# Editing a minibinder against CDP-paratose 2-epimerase

The target was CDP-paratose 2-epimerase, a bacterial protein, and the sequence used here may represent just one domain of it.

Target sequence: MRLHQLHRTTWLPIRVETAFDFFCDPVNLQKITPPELDFSLRENAPGEMGEGTEIEYRMRLWGLPIAWKSRIEDWCPDQSFTDTALKSPYRLWHHRHFLVADRSGTTMIDLVNYALPLWPFGELAHPIVRRQLRRIFDYREMTIQQLLGIQIAQGPSSAYQAA

The binding site was mostly helical, with a hydrophobic patch at one end and a cluster of arginines at the other. Facing it was an 89-residue minibinder with three helices at the interface.

Starting binder: DEAEELRRELKKFKEEYEELLEKFKESSKDDDEEEEEDIEEFEEGIDFFEDFEDEIDDNGGGSSKSKKLLIEFIDFFMRLMKIVIKQLS

A model of the two together, with the target as the first chain:
Amino acid sequence: MRLHQLHRTTWLPIRVETAFDFFCDPVNLQKITPPELDFSLRENAPGEMGEGTEIEYRMRLWGLPIAWKSRIEDWCPDQSFTDTALKSPYRLWHHRHFLVADRSGTTMIDLVNYALPLWPFGELAHPIVRRQLRRIFDYREMTIQQLLGIQIAQGPSSAYQAA
Amino acid sequence: DEAEELRRELKKFKEEYEELLEKFKESSKDDDEEEEEDIEEFEEGIDFFEDFEDEIDDNGGGSSKSKKLLIEFIDFFMRLMKIVIKQLS
Repeated sequence: MRLHQLHRTTWLPIRVETAFDFFCDPVNLQKITPPELDFSLRENAPGEMGEGTEIEYRMRLWGLPIAWKSRIEDWCPDQSFTDTALKSPYRLWHHRHFLVADRSGTTMIDLVNYALPLWPFGELAHPIVRRQLRRIFDYREMTIQQLLGIQIAQGPSSAYQAA
Repeated sequence: DEAEELRRELKKFKEEYEELLEKFKESSKDDDEEEEEDIEEFEEGIDFFEDFEDEIDDNGGGSSKSKKLLIEFIDFFMRLMKIVIKQLS
């Protein structure tokens, strides 16, 4: 099994509590996922989010209907959580969210560890999968700016520099 | 000869992979260094087929059932790759 990693660092001009509430809500995940994936909750949103919460989704990936099941792990309100796939097309999917208050905003770090199925043959598709994941996260960032009416930035806050 | 049949199927898959590489290049964003790296990695997949062809020549005639399952597996995988690349276009 070969492990791959996607790493994104983004600064958001919103309080860490607001950012955490936004990103841990699976309804918001539907809003920021590219529409061609047809990503939606299989049932109503969970009544309570926290450690061990399981969420079922459906989507279309490459035209194929996909069932996806996540469990929330490492739940630390306003700081971090992990979205671990229990059922997905990936052999492994482990998406850590870290949020750090950064003066007037929040630095958000997305760290995705993933493995493709069907090793070693699955690796032939890795460049395609990596490109798709990057394009999904690009869409996510653009859409967050529109939904929240904010300007995001890559990397740490520049407030030090401006003072 | 089962070894000969396997070699023909792998050559066919390699040619299909090369066609997919060209479509993948067509879907790429201009002046995007990360997407250029994706193309380079895709190109390295050609070595996979060449190394695999060499192993067939060295092993000749191995388990017939295992080789047929392998061909079916690769064929299924190549069909998935075609679908995926079409979605990127």

The target's hydrophobic patch included L118, F121, L124, A125 and I128, with W62 on a neighboring loop. The starting binder covered it mainly with nonpolar side chains. Acidic residues on the binder's helix 2 met the target's R130, R131, R134 and R135.

All structures and outcomes here were computed, so every effect on binding is a prediction and not a measurement. Each mutant was built on the best design up to that point, called the current lead, and every edit was to the binder.

1. F48L, in helix 2, reduced predicted binding. The phenylalanine had rested against the target's P120, F121 and L124, whereas leucine reached only L124. In this background, the smaller side chain probably left part of the hydrophobic patch uncovered. The starting design remained the current lead.

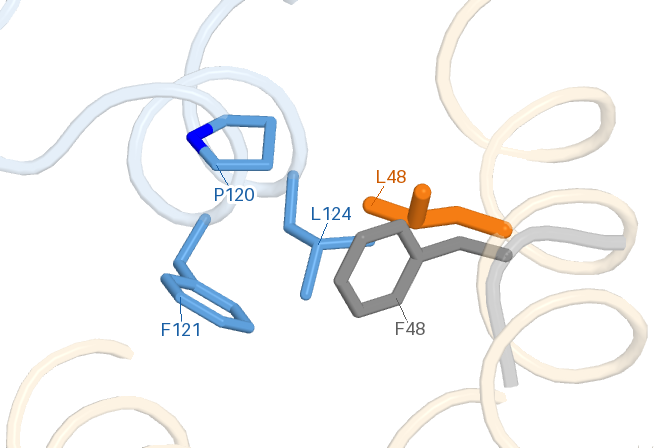
F48L beside target P120, F121 and L124, with the old side chain in gray, the new one in orange and target residues in blue. Each close-up shows one of several predicted models, with close polar atoms joined by dashes; the text goes by what most predictions agree on, which may be fewer bonds.

2. S28T, in the loop after helix 1, and I83N, in helix 3, together made a better predicted binder. Threonine kept the serine's hydrogen bond to target R131. I83 had only grazed target W62, but asparagine hydrogen-bonded to that residue's backbone and lay against both W62 and its neighbor G63. The binder's Y17 also gained a hydrogen bond to the backbone of target L124, and its V84 met target Q132. An amide may suit the exposed backbone of a loop, although neither edit was tested alone. Both were carried forward.

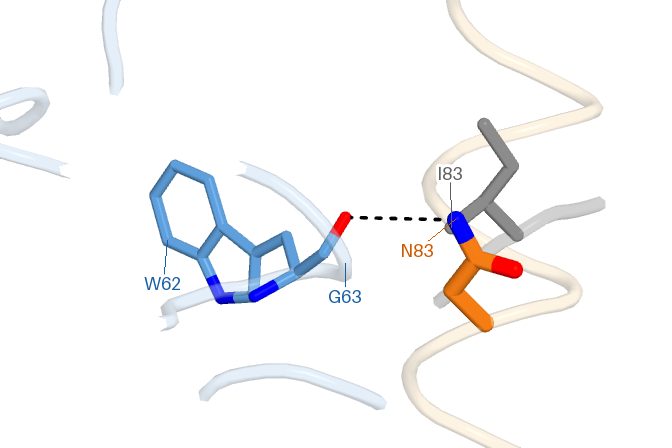
I83N with the target's W62 and G63.

3. I71L, in helix 3, was expected to enhance affinity. Neither isoleucine nor leucine made lasting contact with the target here, but the binder's F77 gained a contact with target P117. Leucine generally favors helices more than isoleucine does and may have helped this one settle, though the contacts offered no direct explanation. This mutant became the current lead.

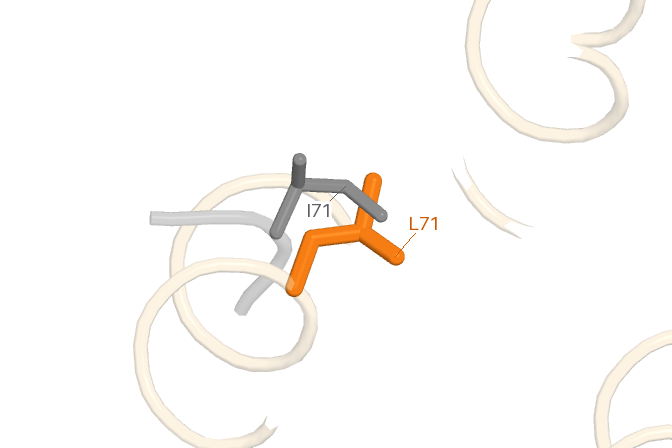
I71L, with no target residue near enough to be drawn.

4. With G45A in helix 2 and L88Q in helix 3, predicted binding was greatly reduced. G45 had been just within reach of target L124. L88 had lain against target R131, Q132 and R135, with a backbone hydrogen bond to R135. The mutant could not be placed reliably on the target, so its contacts were unknown. The added methyl group may have crowded L124, or glutamine may have been a poor partner for the nonpolar stems of the arginines. Neither edit was kept.

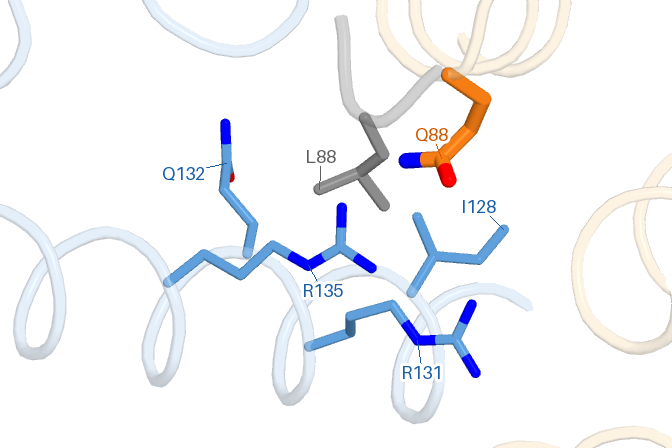
L88Q, overlaid on the earlier design's pose, with target I128, R131, Q132 and R135.

5. E35Q, in helix 2, gave a far poorer predicted binder. The glutamate had formed salt bridges with target R131 and R135, along with packing and a backbone hydrogen bond to R131. Glutamine, similar in size but neutral, hardly reached R131. The binder's F24 and S27 also lost hydrogen bonds to that arginine, and F24 lost contact with target P127. The negative charge seemed to hold R131 where other binder residues could use it. E35 stayed.

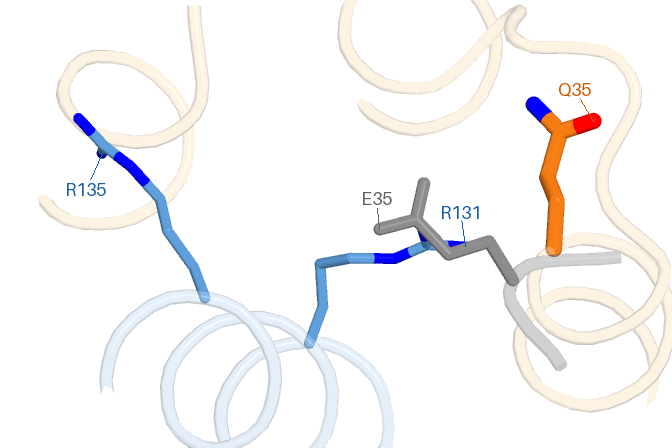
E35Q next to target R131 and R135.

6. F48L returned alongside F73Y in helix 3, and predicted binding was improved. In the current lead, F48 had touched target F121 and L124, while L48 now touched E123 and L124. Y73 preserved the ring's contacts with target L118 and F121. The binder's F52 gained contacts with F121 and L124, perhaps covering for the smaller leucine. Some interactions disappeared, including the hydrogen bond from binder N83 to target W62. F48L alone had been unfavorable in the starting design, so context probably mattered, but the role of F73Y could not be separated from that of the earlier edits. Both edits joined the current lead.

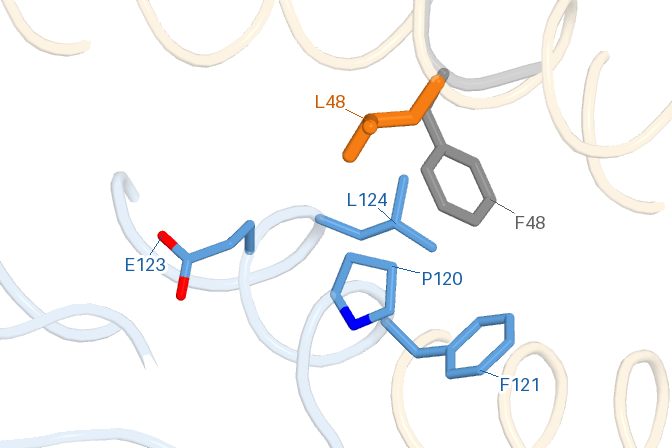
F48L among target P120, F121, E123 and L124.

7. The reversal L48F, combined with M81F in helix 3, was expected to reduce affinity sharply. F48 went back to target F121 and L124, and F81 touched the same target residues as the methionine had: L124, A125 and I128. However, binder F52 lost its contact with L124, and binder Y73 lost F121. The added rigid rings may have crowded the hydrophobic face, though neither edit could be blamed individually. The current lead kept L48 and M81.

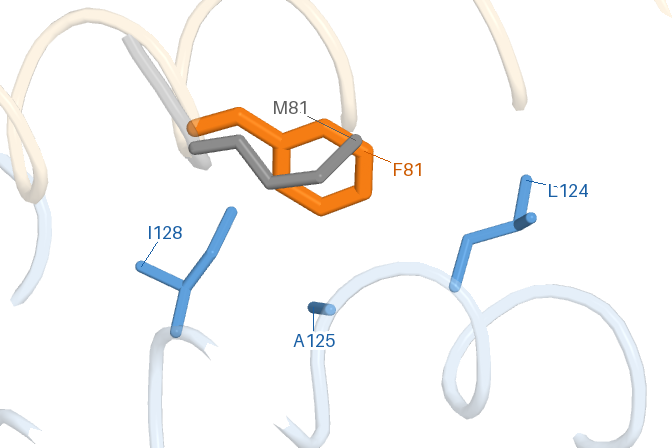
M81F with target L124, A125 and I128.

8. L70I, in helix 3, left predicted binding essentially unchanged. Both isomers sat against target F121, which suggested that this contact tolerated a change in branching as long as the side chain stayed similar in size and hydrophobicity. The edit was not carried forward.

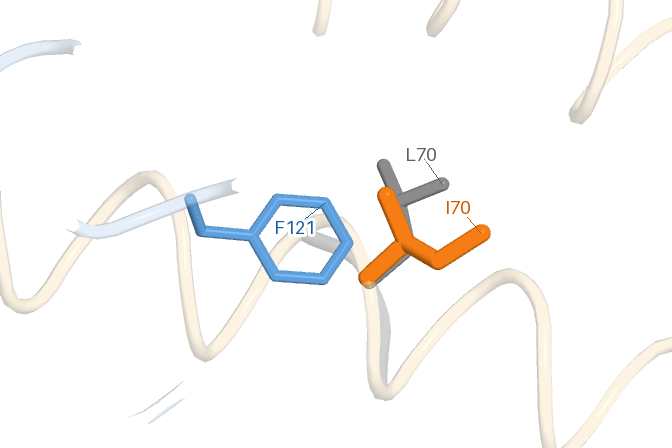
L70I beside the target's F121.

9. Pairing E34G in helix 2 with F77M in helix 3 produced a much poorer predicted binder. E34 had held target R134 through a salt bridge, packing and a backbone hydrogen bond, but glycine scarcely met it. F77 had nestled among target P117, L118, F121 and G122, while methionine only brushed G122 and A125. Hydrogen bonds from binder F24 and S27 to the arginine cluster also vanished. Both ends of the interface lost contacts, so either edit could have contributed, and both were dropped.

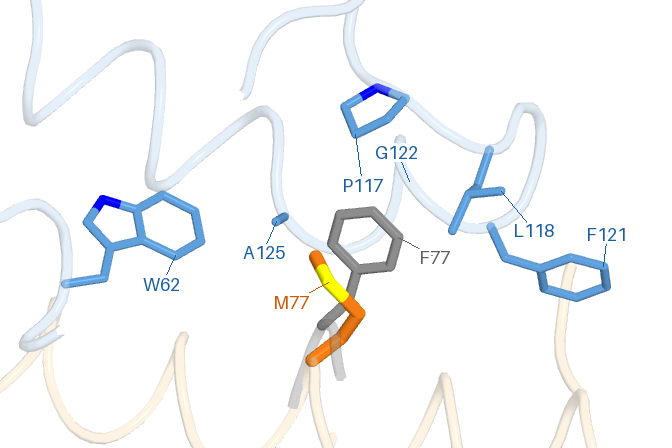
F77M with target W62, P117, L118, F121, G122 and A125.

10. After F24H in helix 1 and F76L in helix 3, predicted binding was strongly reduced. F24 had covered target P127, I128 and R131 and made a backbone hydrogen bond to R131, while F76 had leaned on target L64. No trustworthy arrangement of the complex emerged. Histidine may have been too polar for the surface formed by P127 and I128, but the loss of the ring at position 76 could also have mattered. The current lead stood.

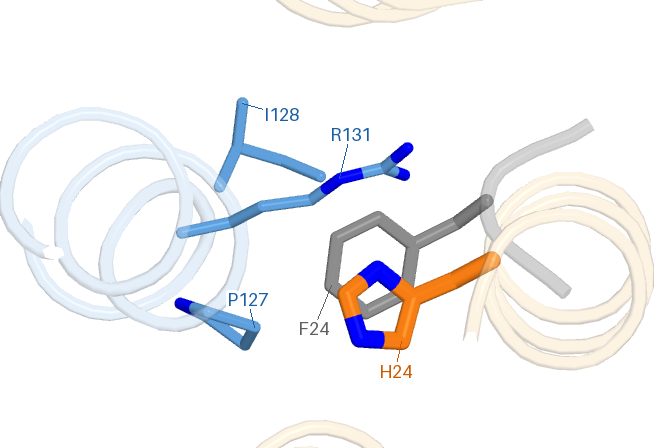
F24H near target P127, I128 and R131.

11. F24Y in helix 1 plus E41N in helix 2 was expected to reduce affinity. Tyrosine touched and hydrogen-bonded to target R131 but gave up P127 and I128. Asparagine retained the glutamate's hydrogen bond to target H126 and its contact with P127, yet lost the salt bridge to R130. New salt bridges, from binder E37 to target R130 and from binder E44 to target R2, apparently did not compensate, and binder S27 and T28 lost their hydrogen bonds to R131. The added hydroxyl, the missing charge or both may have been responsible. Neither edit was retained.

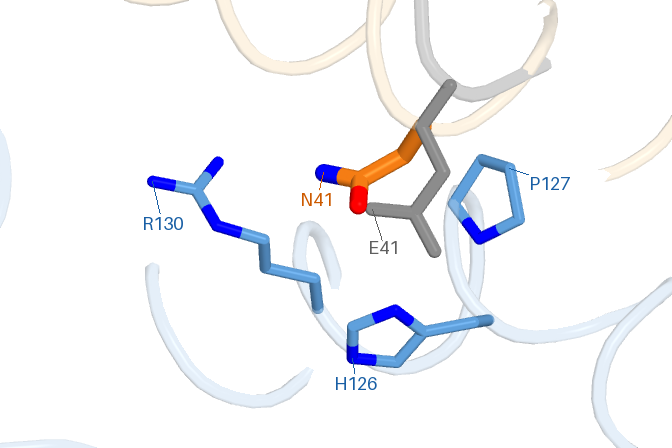
E41N alongside target H126, P127 and R130.

12. Y73L and L80W, both in helix 3, made a far poorer predicted binder. Leucine at 73 kept target F121 but no longer reached L118. L80 had rested on target W62, whereas the tryptophan lay against A125 and V129. Binder Q87 picked up a contact with W62, but binder I74 and F76 came away from target L124 and L64, respectively. The bulky indole may have shifted the helix, although losing the ring at 73 was another plausible cause. Both edits were discarded.

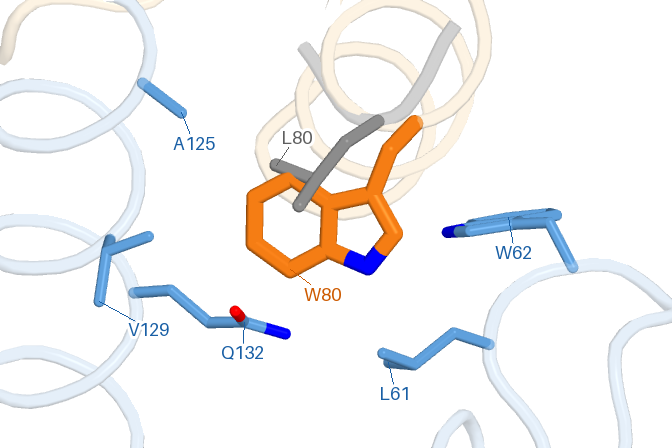
L80W with target L61, W62, A125, V129 and Q132.

13. With F77Q alone, in helix 3, predicted binding was reduced. Glutamine made a hydrogen bond to the backbone of target F121 in place of the ring's packing against P117, L118, F121 and G122. Binder F52 and I74 also lost touch with target L124. The polar contact was apparently worth less than a broad nonpolar surface, a reading that also fit the sparse contacts of methionine in mutant 9. F77 remained.

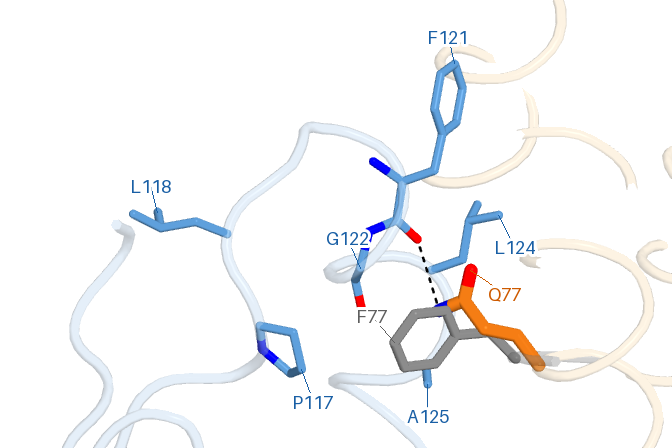
F77Q among target P117, L118, F121, G122, L124 and A125.

14. D38K, in helix 2, was expected to reduce affinity severely. The aspartate had formed salt bridges with target R130, R131 and R134. With lysine there, the binder had no dependable modeled position on the target. The likeliest explanation was electrostatic, since the edit both removed an attraction and put a positive charge opposite the arginines. The current lead kept D38.

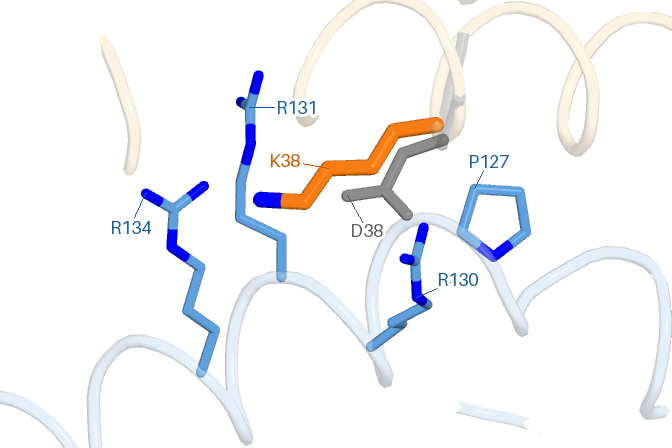
D38K with target P127, R130, R131 and R134.

15. Y17F in helix 1 and E35D in helix 2 yielded a poorer predicted binder. F17 still lay against target L124 but, lacking the hydroxyl, lost the hydrogen bond to its backbone. The shorter aspartate paired with target R131 and R134 instead of R131 and R135, and it lost the glutamate's packing and backbone hydrogen bond to R131. Binder F24, S27 and T28 also lost hydrogen bonds to the cluster. Taken with E35Q, this hinted that reach mattered as well as charge, although Y17F could have caused the drop. Neither edit was adopted.

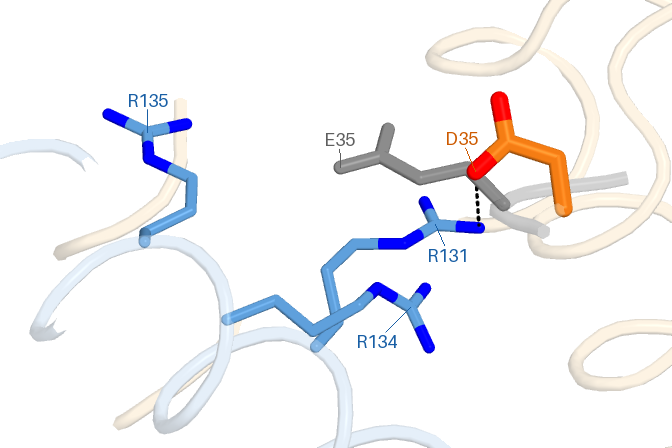
E35D beside target R131, R134 and R135.

16. F24N in helix 1 and E34S in helix 2 greatly reduced predicted binding. The edits removed the ring that had covered target P127, I128 and R131 and the carboxylate that had paired with target R134. The modeled complex was too uncertain to show new contacts. The result agreed with earlier mutants at both positions, but neither position was ever edited alone. The current lead was left as it was.

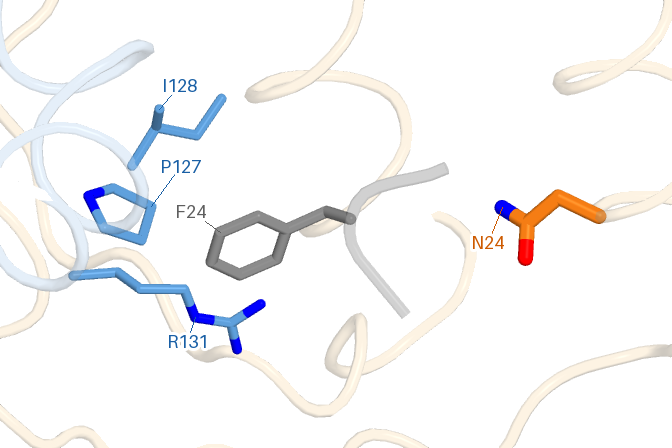
F24N, superimposed on the earlier design's pose, with target P127, I128 and R131.

The best design overall was mutant 6, which carried S28T, F48L, I71L, F73Y and I83N. It was a far better predicted binder than the starting design, and its interface was modeled with confidence.

Final binder: DEAEELRRELKKFKEEYEELLEKFKESTKDDDEEEEEDIEEFEEGIDLFEDFEDEIDDNGGGSSKSKKLLLEYIDFFMRLMKNVIKQLS

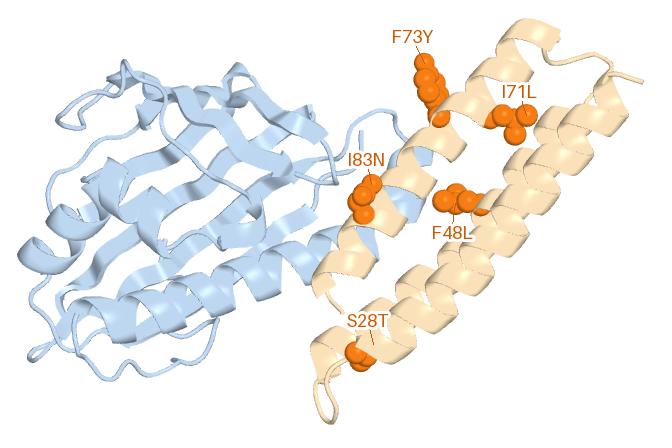
The whole final complex, with the target in pale blue, the binder in pale orange and side chains that differ from the start as orange spheres.

Opposite the target's arginines, the predictions favored an acidic face on helix 2. The evidence was clearest for binder E35 and D38, where neutralizing the former or reversing the latter's charge was very costly. E34 and E41 looked useful too, though only from paired edits. Nearby, binder S27 and T28 supplied hydrogen bonds to target R131, and phenylalanine at 24 linked that arginine to the hydrophobic patch.

Over that patch, the predictions favored phenylalanine at binder position 77, supported by rings at 17, 52 and 73 and nonaromatic hydrophobic side chains at 48, 70, 74 and 81. Position 70 accepted leucine or isoleucine, while 71, outside direct contact, did better with leucine. Binder F76, L80 and N83 met the target's W62 to L64 segment, and L88 lay along the arginines. The changes to avoid, on these predictions, were loss of negative charge facing the arginines and a polar replacement for F77. With less certainty, the same went for more polar side chains at 24 or 88 and extra bulk at 45, 80 or 81.